# Shaping a nanobody against a phosphopantetheine-binding protein

The target was a small phosphopantetheine-binding protein from Roseobacteraceae, possibly one domain of a longer chain.

Target sequence: MSDTKAAIYTLLGKFAKVDGPVDPDALIFGDGLNMSSISFTEFVLKVEDDFDATIMVEDLGEDIKTAEQLVSTLMEYVEG

Starting nanobody (VHH): QVKLQQSGGGLVQPGGSLRLSCAASESISRFFRTGWYRQAPGNQRELVATITSRGRINYADSVKGRFTISRDNAKNTVYLQMNNLEPGDTAVYYCNLLIIIEPLKSEHYWGQGTQVTVSS

Predicted structure:
């Protein structure tokens, strides 16, 4: 896992308030991370700030369900 | 439901300046991103400038150095200062607020539109 990807996972865990490492297979909703819209908003904003990226959140697809899918998609904006 | 009231705009000669305003009925600091889009007749609506709730700004290449986006959170208002206007800037300008309503689900709110016409 790249240093950048690991940093994004760390931020995700922080804003989702996860104890320990984020499970890549955890669902964003429901029994997984269960993030609020406010927490998700702050997470994306922090990724933008930390990596000087512009993330088009409206283009994030309906196919994103797990932490790994989310982080991998965000990596496209960060390393783009 | 968020209401957006735009003001400003009008007719201006090439090289002139205009300032657009967009007042929101709710705090704009809650939104992920606010900004301005424009649409000329026969064209698709295009992004002009955006500013996030943390102040990160993005401009379309065609307006960089000429347009400045800003906001006043106390007045719930976003602004677009347009300098050195060109005929190609003629369009209806729309303010936009984007809110994340659930993780991975967002909504746009649009203003009514303000005509900007740069005479040739």

The site centered on a target helix bearing Phe40, Thr41, Val44 and Leu45, with the nonpolar Val57, Leu60 and Ile64 nearby. Acidic target residues, including Glu42, Asp49, Asp52 and Glu58, accompanied this greasy surface. The nanobody approached with all three binding loops: CDR1 (Phe32, Arg33), CDR2 (Thr52, Arg54, Arg56) and CDR3 (Leu98, Ile100, Pro103, Leu104).

Numbering is sequential along each chain, not by an antibody scheme. Every structure and effect described here was predicted, and none was measured. Each round made swaps in the working design, the best nanobody up to that point.

## Round 1: Arg54Leu and Leu104Phe

Arg54Leu with Leu104Phe was computed to be unfavorable. Leu54 still lay against target Leu45 but could not keep arginine's salt bridges to Glu42 and Asp49. Phe104 retained target Leu60 and Ile64 while trading Phe40 for Gly61. Either change could have mattered, and the starting sequence remained the working design.

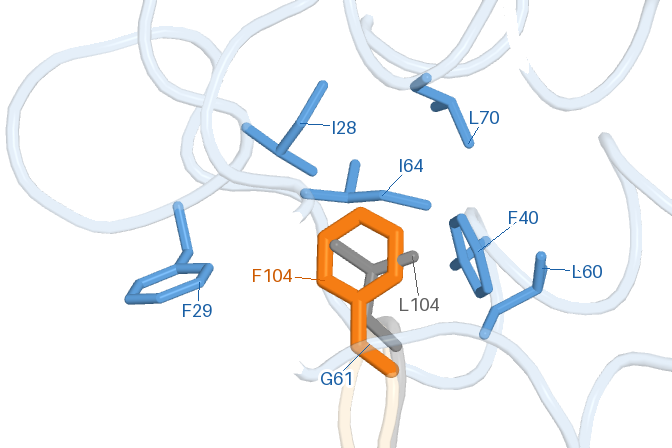
Leu104Phe, with the old side chain in gray, the new one in orange, and target residues including Phe40, Leu60 and Ile64 in blue. The close-ups each come from a single predicted structure, whose polar contacts are dashed; the text follows the consensus of the predictions, so the two can differ.

## Round 2: Thr52Ala and Ser106Thr

Thr52Ala with Ser106Thr came out ahead in the prediction. In CDR3, Ser106 had only grazed target Val57 and Glu58, whereas threonine, with its extra methyl group, settled against both. Ala52 largely withdrew from target Leu45, and binder Arg33 gained contact with target Met56. Closer packing at 106 was a plausible cause, though neither swap was tested alone. Both were carried forward.

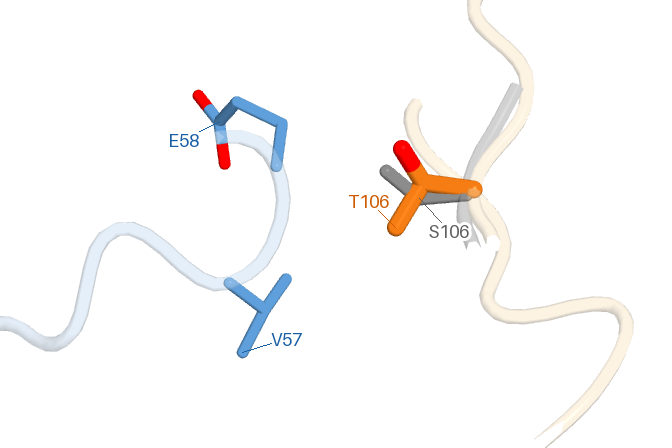
Ser106Thr beside target Val57 and Glu58.

## Round 3: Arg33Ser and Pro103Asp

With Arg33Ser and Pro103Asp, predicted affinity fell. Ser33 gave up the salt bridge to target Glu58 and the contact with Met56. Pro103 had rested on target Met35, Ser36 and Phe40, but aspartate merely brushed Phe29. Removing a positive charge and adding a negative one probably suited this acidic target poorly.

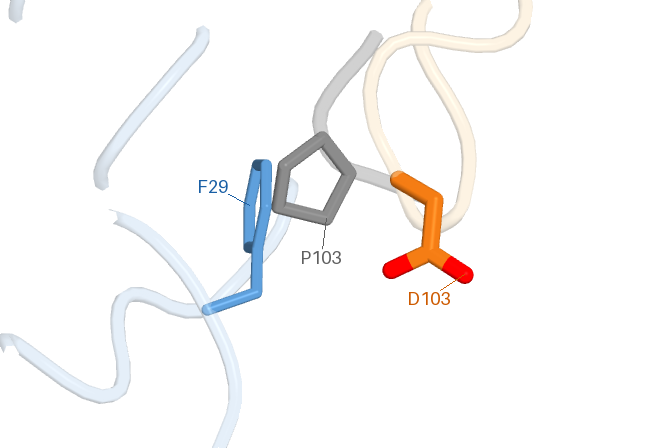
Pro103Asp near target Phe29, with the old binder laid onto the new pose.

## Round 4: Leu104Phe and His108Asn

The predicted effect of Leu104Phe with His108Asn was negative. Phe104 kept target Phe40, Leu60 and Ile64 and also reached Leu70, while neighboring binder Pro103 exchanged target Met35 for Phe29. Asn108 lost histidine's faint contact with target Glu58. The ring's longer reach may have come at the cost of shifting CDR3.

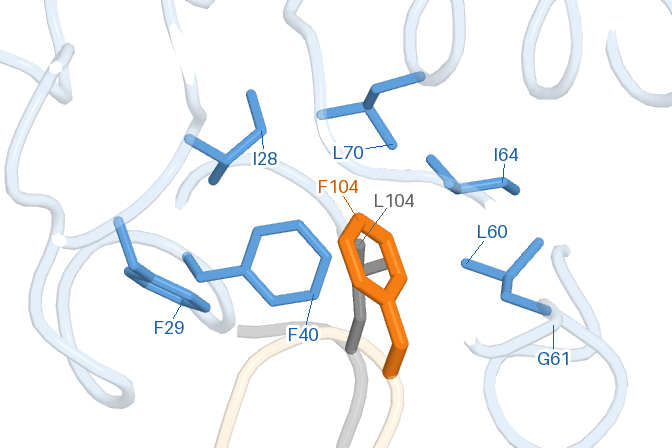
Leu104Phe among target Phe29, Phe40, Leu60, Ile64 and Leu70.

## Round 5: Arg56Asp and Ile100Trp

Arg56Asp with Ile100Trp came out far behind in the prediction, and no reliable complex emerged. Arg56 had formed a salt bridge with target Asp52 and hydrogen bonds to Thr54 and the backbone of Asp52 and Ala53. Aspartate could not donate those bonds and would face a like charge. Tryptophan may also have crowded target Phe40, Thr41 and Val57, where Ile100 had fitted.

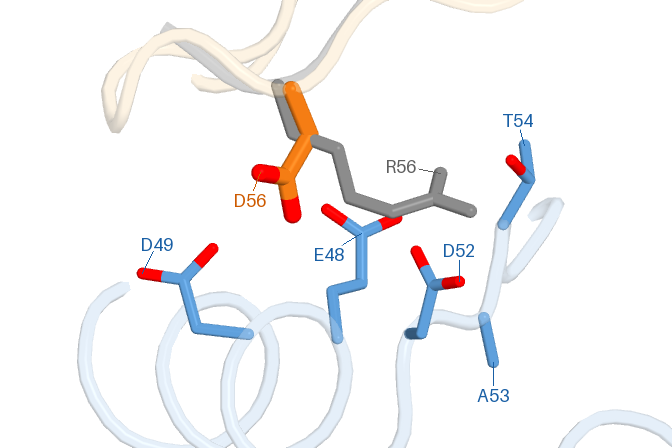
Arg56Asp laid onto the earlier pose, near target Glu48, Asp52, Ala53 and Thr54.

## Round 6: Leu98Tyr and Leu104Gln

Leu98Tyr with Leu104Gln was computed to be strongly unfavorable. The variant could not be placed with confidence, leaving only the old contacts as clues. Glutamine would bring a polar amide to the nonpolar target patch of Phe40, Leu60 and Ile64, and tyrosine would need more room than Leu98 beside target Glu58.

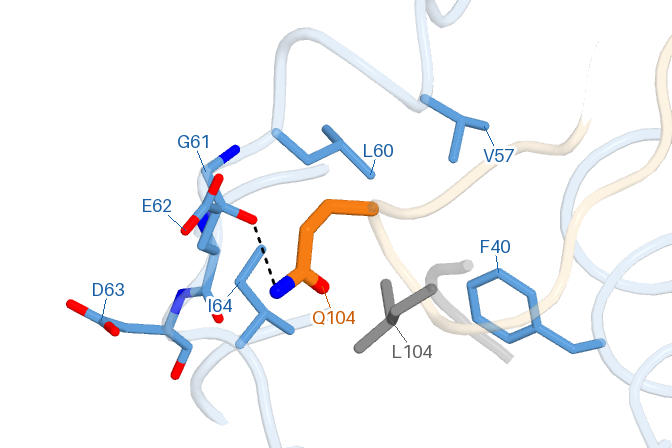
Leu104Gln with target Phe40, Val57, Leu60 and Ile64.

## Round 7: Leu98Thr and Ile101Tyr

Leu98Thr with Ile101Tyr left predicted affinity about level. Thr98 lost contact with target Glu58, and position 101 skimmed target Ser37 as before. Binder Arg33 left target Met56 and Glu58 for a salt bridge with Glu48 and a hydrogen bond to the Ile55 backbone, while binder Arg54 lost target Glu42. The new partners may have offset the losses. The round 2 sequence remained the working design.

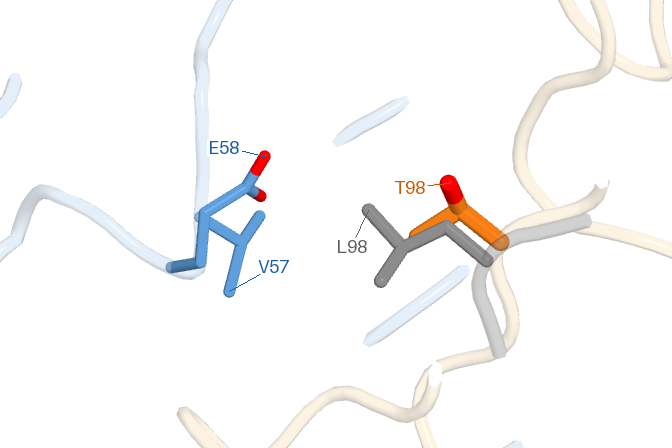
Leu98Thr next to target Val57 and Glu58.

## Round 8: Arg33Gly and Arg54Trp

After Arg33Gly and Arg54Trp, predicted affinity fell sharply, with no dependable binding geometry. The arginines had paired with target Glu58 and Glu42, respectively, and neither replacement carried a charge. Glycine may also have loosened CDR1, and tryptophan may have fitted poorly beside target Leu45.

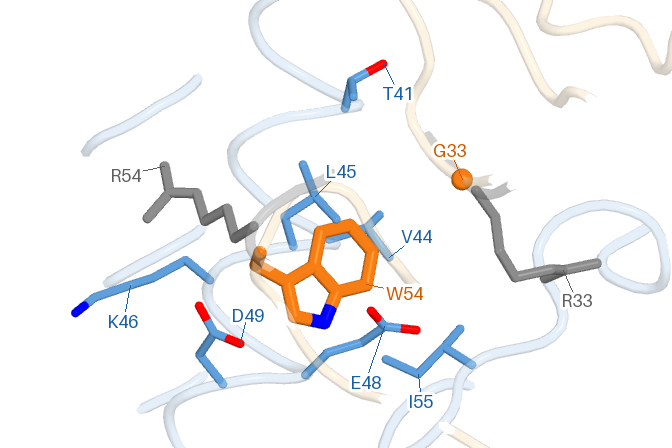
Arg54Trp and Arg33Gly laid onto the earlier pose, near target Leu45, Glu48, Asp49 and Ile55.

## Round 9: Ala52Phe and His108Asn

For Ala52Phe with His108Asn, the predicted effect was strongly negative, and the pose was uncertain. Ala52 had sat just within reach of target Leu45 and Glu48, a gap perhaps too narrow for a phenyl ring. Losing the light touch of His108 on target Glu58 could also have contributed.

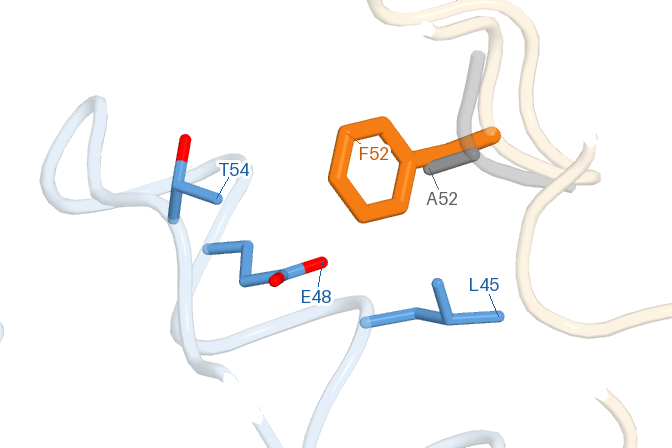
Ala52Phe beside target Leu45, Glu48 and Thr54.

## Round 10: Ile101Val and Leu104Ala

Ile101Val with Leu104Ala came out behind in the prediction. Position 101 stayed at the fringe near target Ser37. Ala104 only grazed target Phe40 and Leu60 and no longer reached Ile64, while binder Pro103 slipped off target Met35 and Ser36. A methyl group was probably too small to cover the patch.

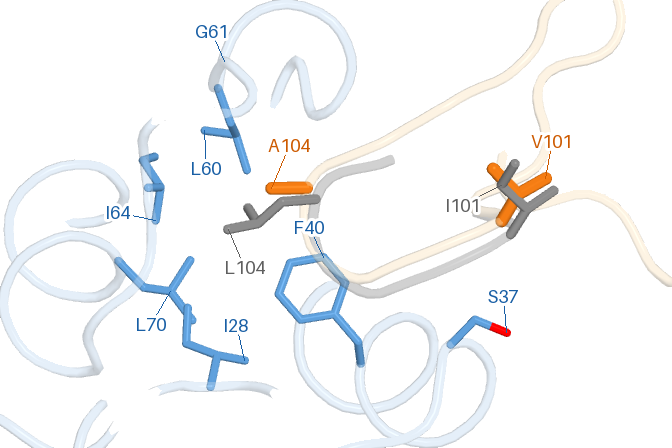
Leu104Ala and Ile101Val with target Ser37, Phe40, Leu60 and Ile64.

## Round 11: Ser53Leu and Leu104Phe

Ser53Leu with Leu104Phe was computed to be highly unfavorable. In CDR2, Leu53 met target Leu45 as serine had. Phe104 added target Ile28, Phe29 and Leu70, but binder Phe32 lost target Thr41 and binder Pro103 lost target Met35. These modest shifts did not explain so large a drop.

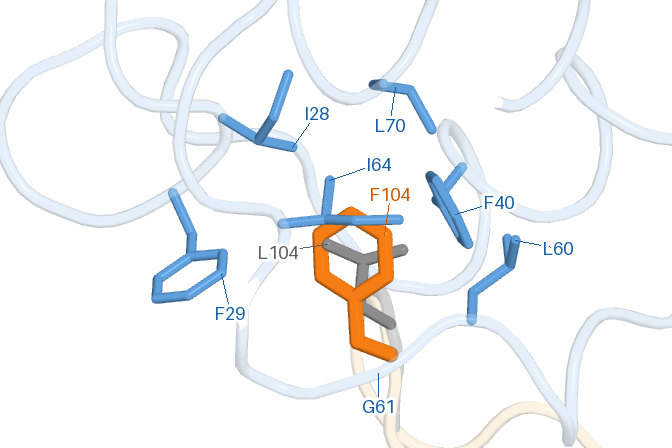
Leu104Phe among target Ile28, Phe29, Phe40 and Leu70.

## Round 12: Glu102Pro and Leu104Tyr

With Glu102Pro and Leu104Tyr, predicted affinity fell steeply, and no trustworthy arrangement was found. Glu102 had hardly met target Ser37, so any harm from proline more likely came through restricting the CDR3 backbone. Tyrosine would add bulk and a hydroxyl where leucine had lain against target Phe40, Leu60 and Ile64.

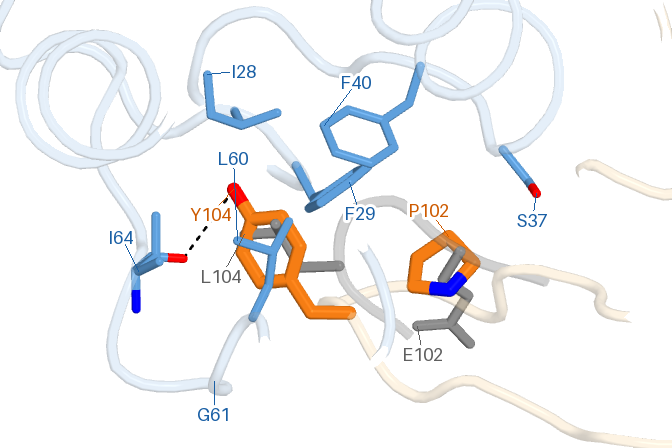
Leu104Tyr and Glu102Pro with target Ser37, Phe40, Leu60 and Ile64.

## Round 13: Phe32Met and Ile100Val

The predicted effect of Phe32Met with Ile100Val was positive. Met32 covered the same target residues as phenylalanine: Thr41, Val44, Leu45 and Val57. The shorter Val100 left target Phe40, Thr41 and Val57 for Ser37, and binder Asn58 gained a hydrogen bond to target Thr54. A flexible methionine and a smaller valine may together have let the nanobody seat better. Both swaps joined the working design.

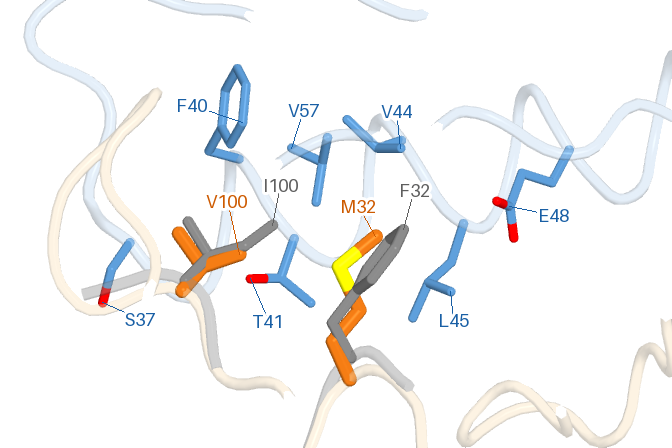
Phe32Met and Ile100Val with target Ser37, Thr41, Val44, Leu45 and Val57.

## Round 14: Arg33Gly and Leu104Pro

Arg33Gly with Leu104Pro finished far behind the new working design in the prediction, without a credible pose. Glycine removed the side chain that had engaged target Met56 and Glu58. Proline probably could not span target Phe29, Phe40, Leu60 and Ile64 as leucine had, and may have bent the loop.

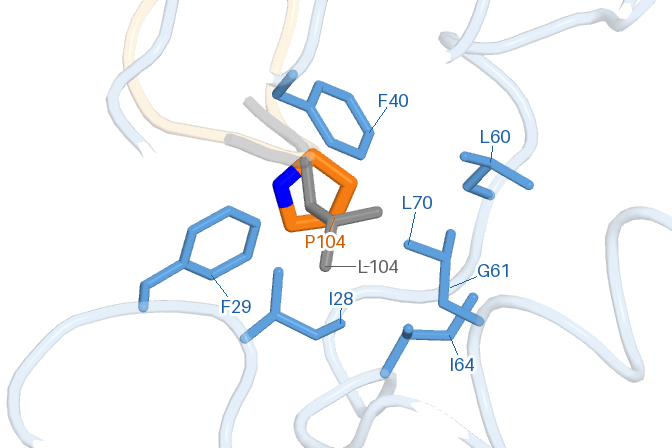
Leu104Pro near target Phe29, Phe40, Leu60 and Ile64.

## Round 15: Met32Trp and Val100Ser

Met32Trp with Val100Ser was computed to be very unfavorable, and the complex was left unresolved. Tryptophan may have been too large for methionine's place against target Thr41, Val44, Leu45 and Val57. Serine also offered less nonpolar surface than valine beside target Ser37.

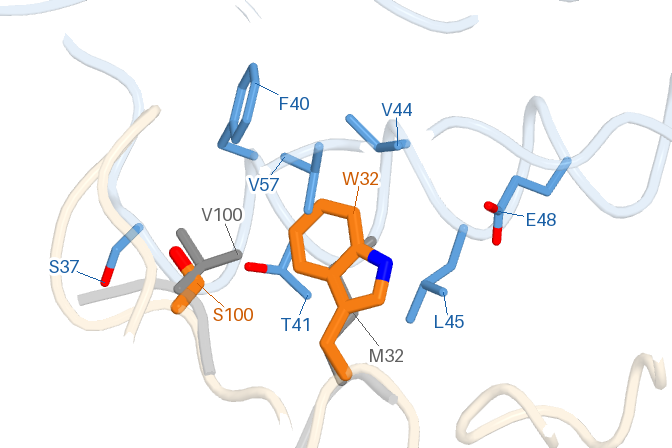
Met32Trp and Val100Ser with target Ser37, Thr41, Val44 and Leu45.

## Round 16: Met32Ile and Arg33Gly

Pairing Met32Ile with Arg33Gly made predicted affinity fall markedly, and the nanobody found no convincing position. Isoleucine, branched near the backbone, may have fitted the surface around target Val44 less readily than methionine. Glycine again ruled out the salt bridge to target Glu58, so isoleucine could not be judged separately.

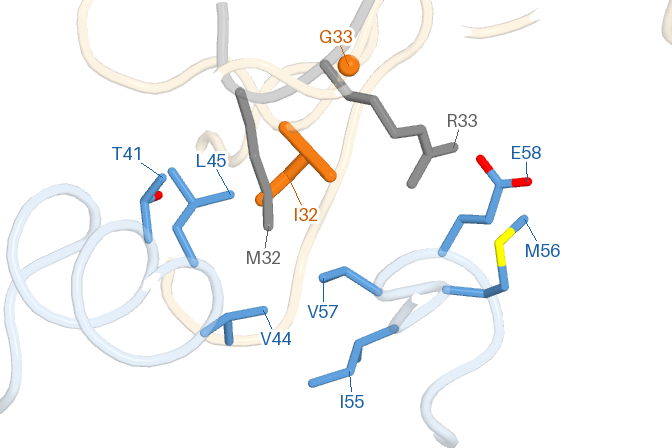
Met32Ile and Arg33Gly near target Val44, Leu45, Met56 and Glu58.

## Round 17: Arg56Tyr and Leu104Asn

Arg56Tyr with Leu104Asn had a large negative predicted effect and gave no reliable pose. Tyrosine lacked the charge and multiple hydrogen-bond donors that arginine had offered the target loop from Asp52 to Thr54. Asparagine, being polar, was probably a poor match for the patch around target Phe40.

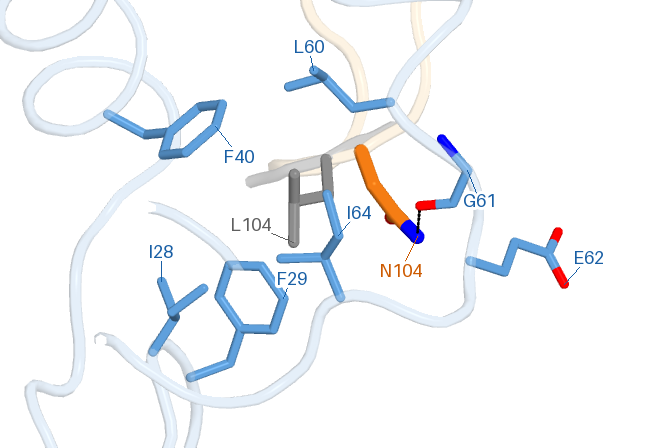
Leu104Asn with target Phe29, Phe40, Leu60 and Ile64.

## Round 18: Met32Phe and Leu104Gly

Met32Phe with Leu104Gly came out far behind in the prediction. Phe32 kept methionine's partners, but Gly104 only skimmed target Leu60, Gly61 and Glu62. Binder Val100 moved from target Ser37 to Phe40 and Val57, binder Asn58 lost its hydrogen bond to target Thr54, and the binder's framework Leu47 left target Met56. Since earlier working designs had carried Phe32, the missing leucine seemed the likelier cause.

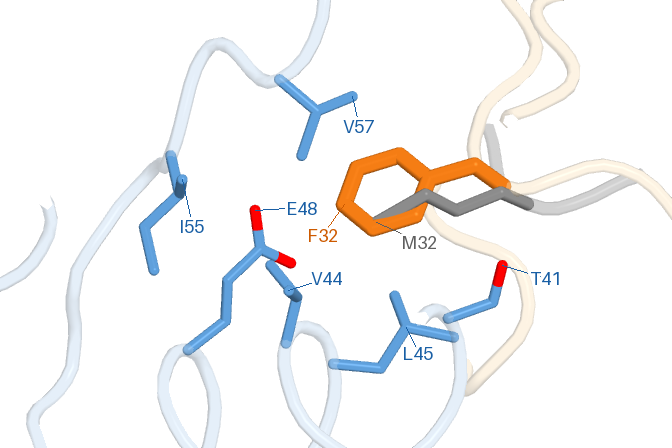
Met32Phe beside target Thr41, Val44, Leu45 and Val57.

## Round 19: Arg54Tyr and Leu104Phe

Arg54Tyr with Leu104Phe was computed to be strongly unfavorable. Tyr54 stayed on target Leu45 and removed a like charge near Lys46, but forfeited the salt bridges to Glu42 and Asp49. Phe104 added target Ile28 and Leu70, while binder Leu47, Val100 and Pro103 lost target Met56, Ser37 and Met35, respectively. Broader aromatic contact apparently did not repay these losses.

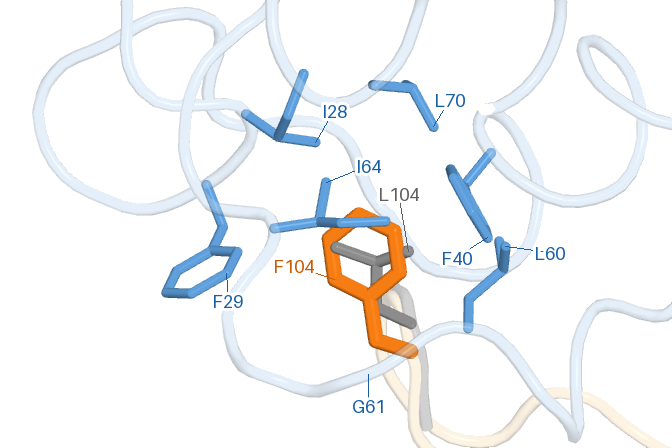
Leu104Phe with target Ile28, Phe29, Phe40, Ile64 and Leu70.

## The resulting design and what the target wanted

The best design overall came from round 13 and carried Phe32Met, Thr52Ala, Ile100Val and Ser106Thr. It came out ahead of the start in the prediction, with an interface modelled at moderate confidence.

Final sequence: QVKLQQSGGGLVQPGGSLRLSCAASESISRFMRTGWYRQAPGNQRELVATIASRGRINYADSVKGRFTISRDNAKNTVYLQMNNLEPGDTAVYYCNLLIVIEPLKTEHYWGQGTQVTVSS

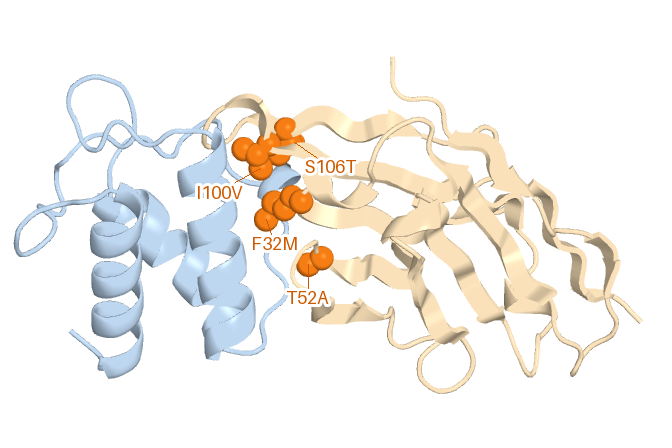
The whole final complex, with the target in pale blue, the binder in pale orange and the side chains that differ from the start as orange spheres.

Because swaps always came in pairs, preferences at single positions remained inferences. The predictions favored arginines at binder positions 33, 54 and 56, facing target Glu58, the Glu42 and Asp49 pair, and the Asp52 loop, respectively. They also favored medium-sized nonpolar side chains: binder Met32 on target Val44 and Leu45, Pro103 by target Met35 and Phe40, and Leu104 on target Phe29, Phe40, Leu60 and Ile64. Compact residues suited binder positions 52 and 100, as did threonine at 106 against target Val57 and Glu58.

The predictions argued against removing those arginines, against large rings at 52 or 100, and against tryptophan at 32. Every variant that replaced Leu104 fell behind, whether the newcomer was aromatic, polar, small or proline, and even when it touched more of the target. Overall, they favored matched charge and snug nonpolar packing over added bulk.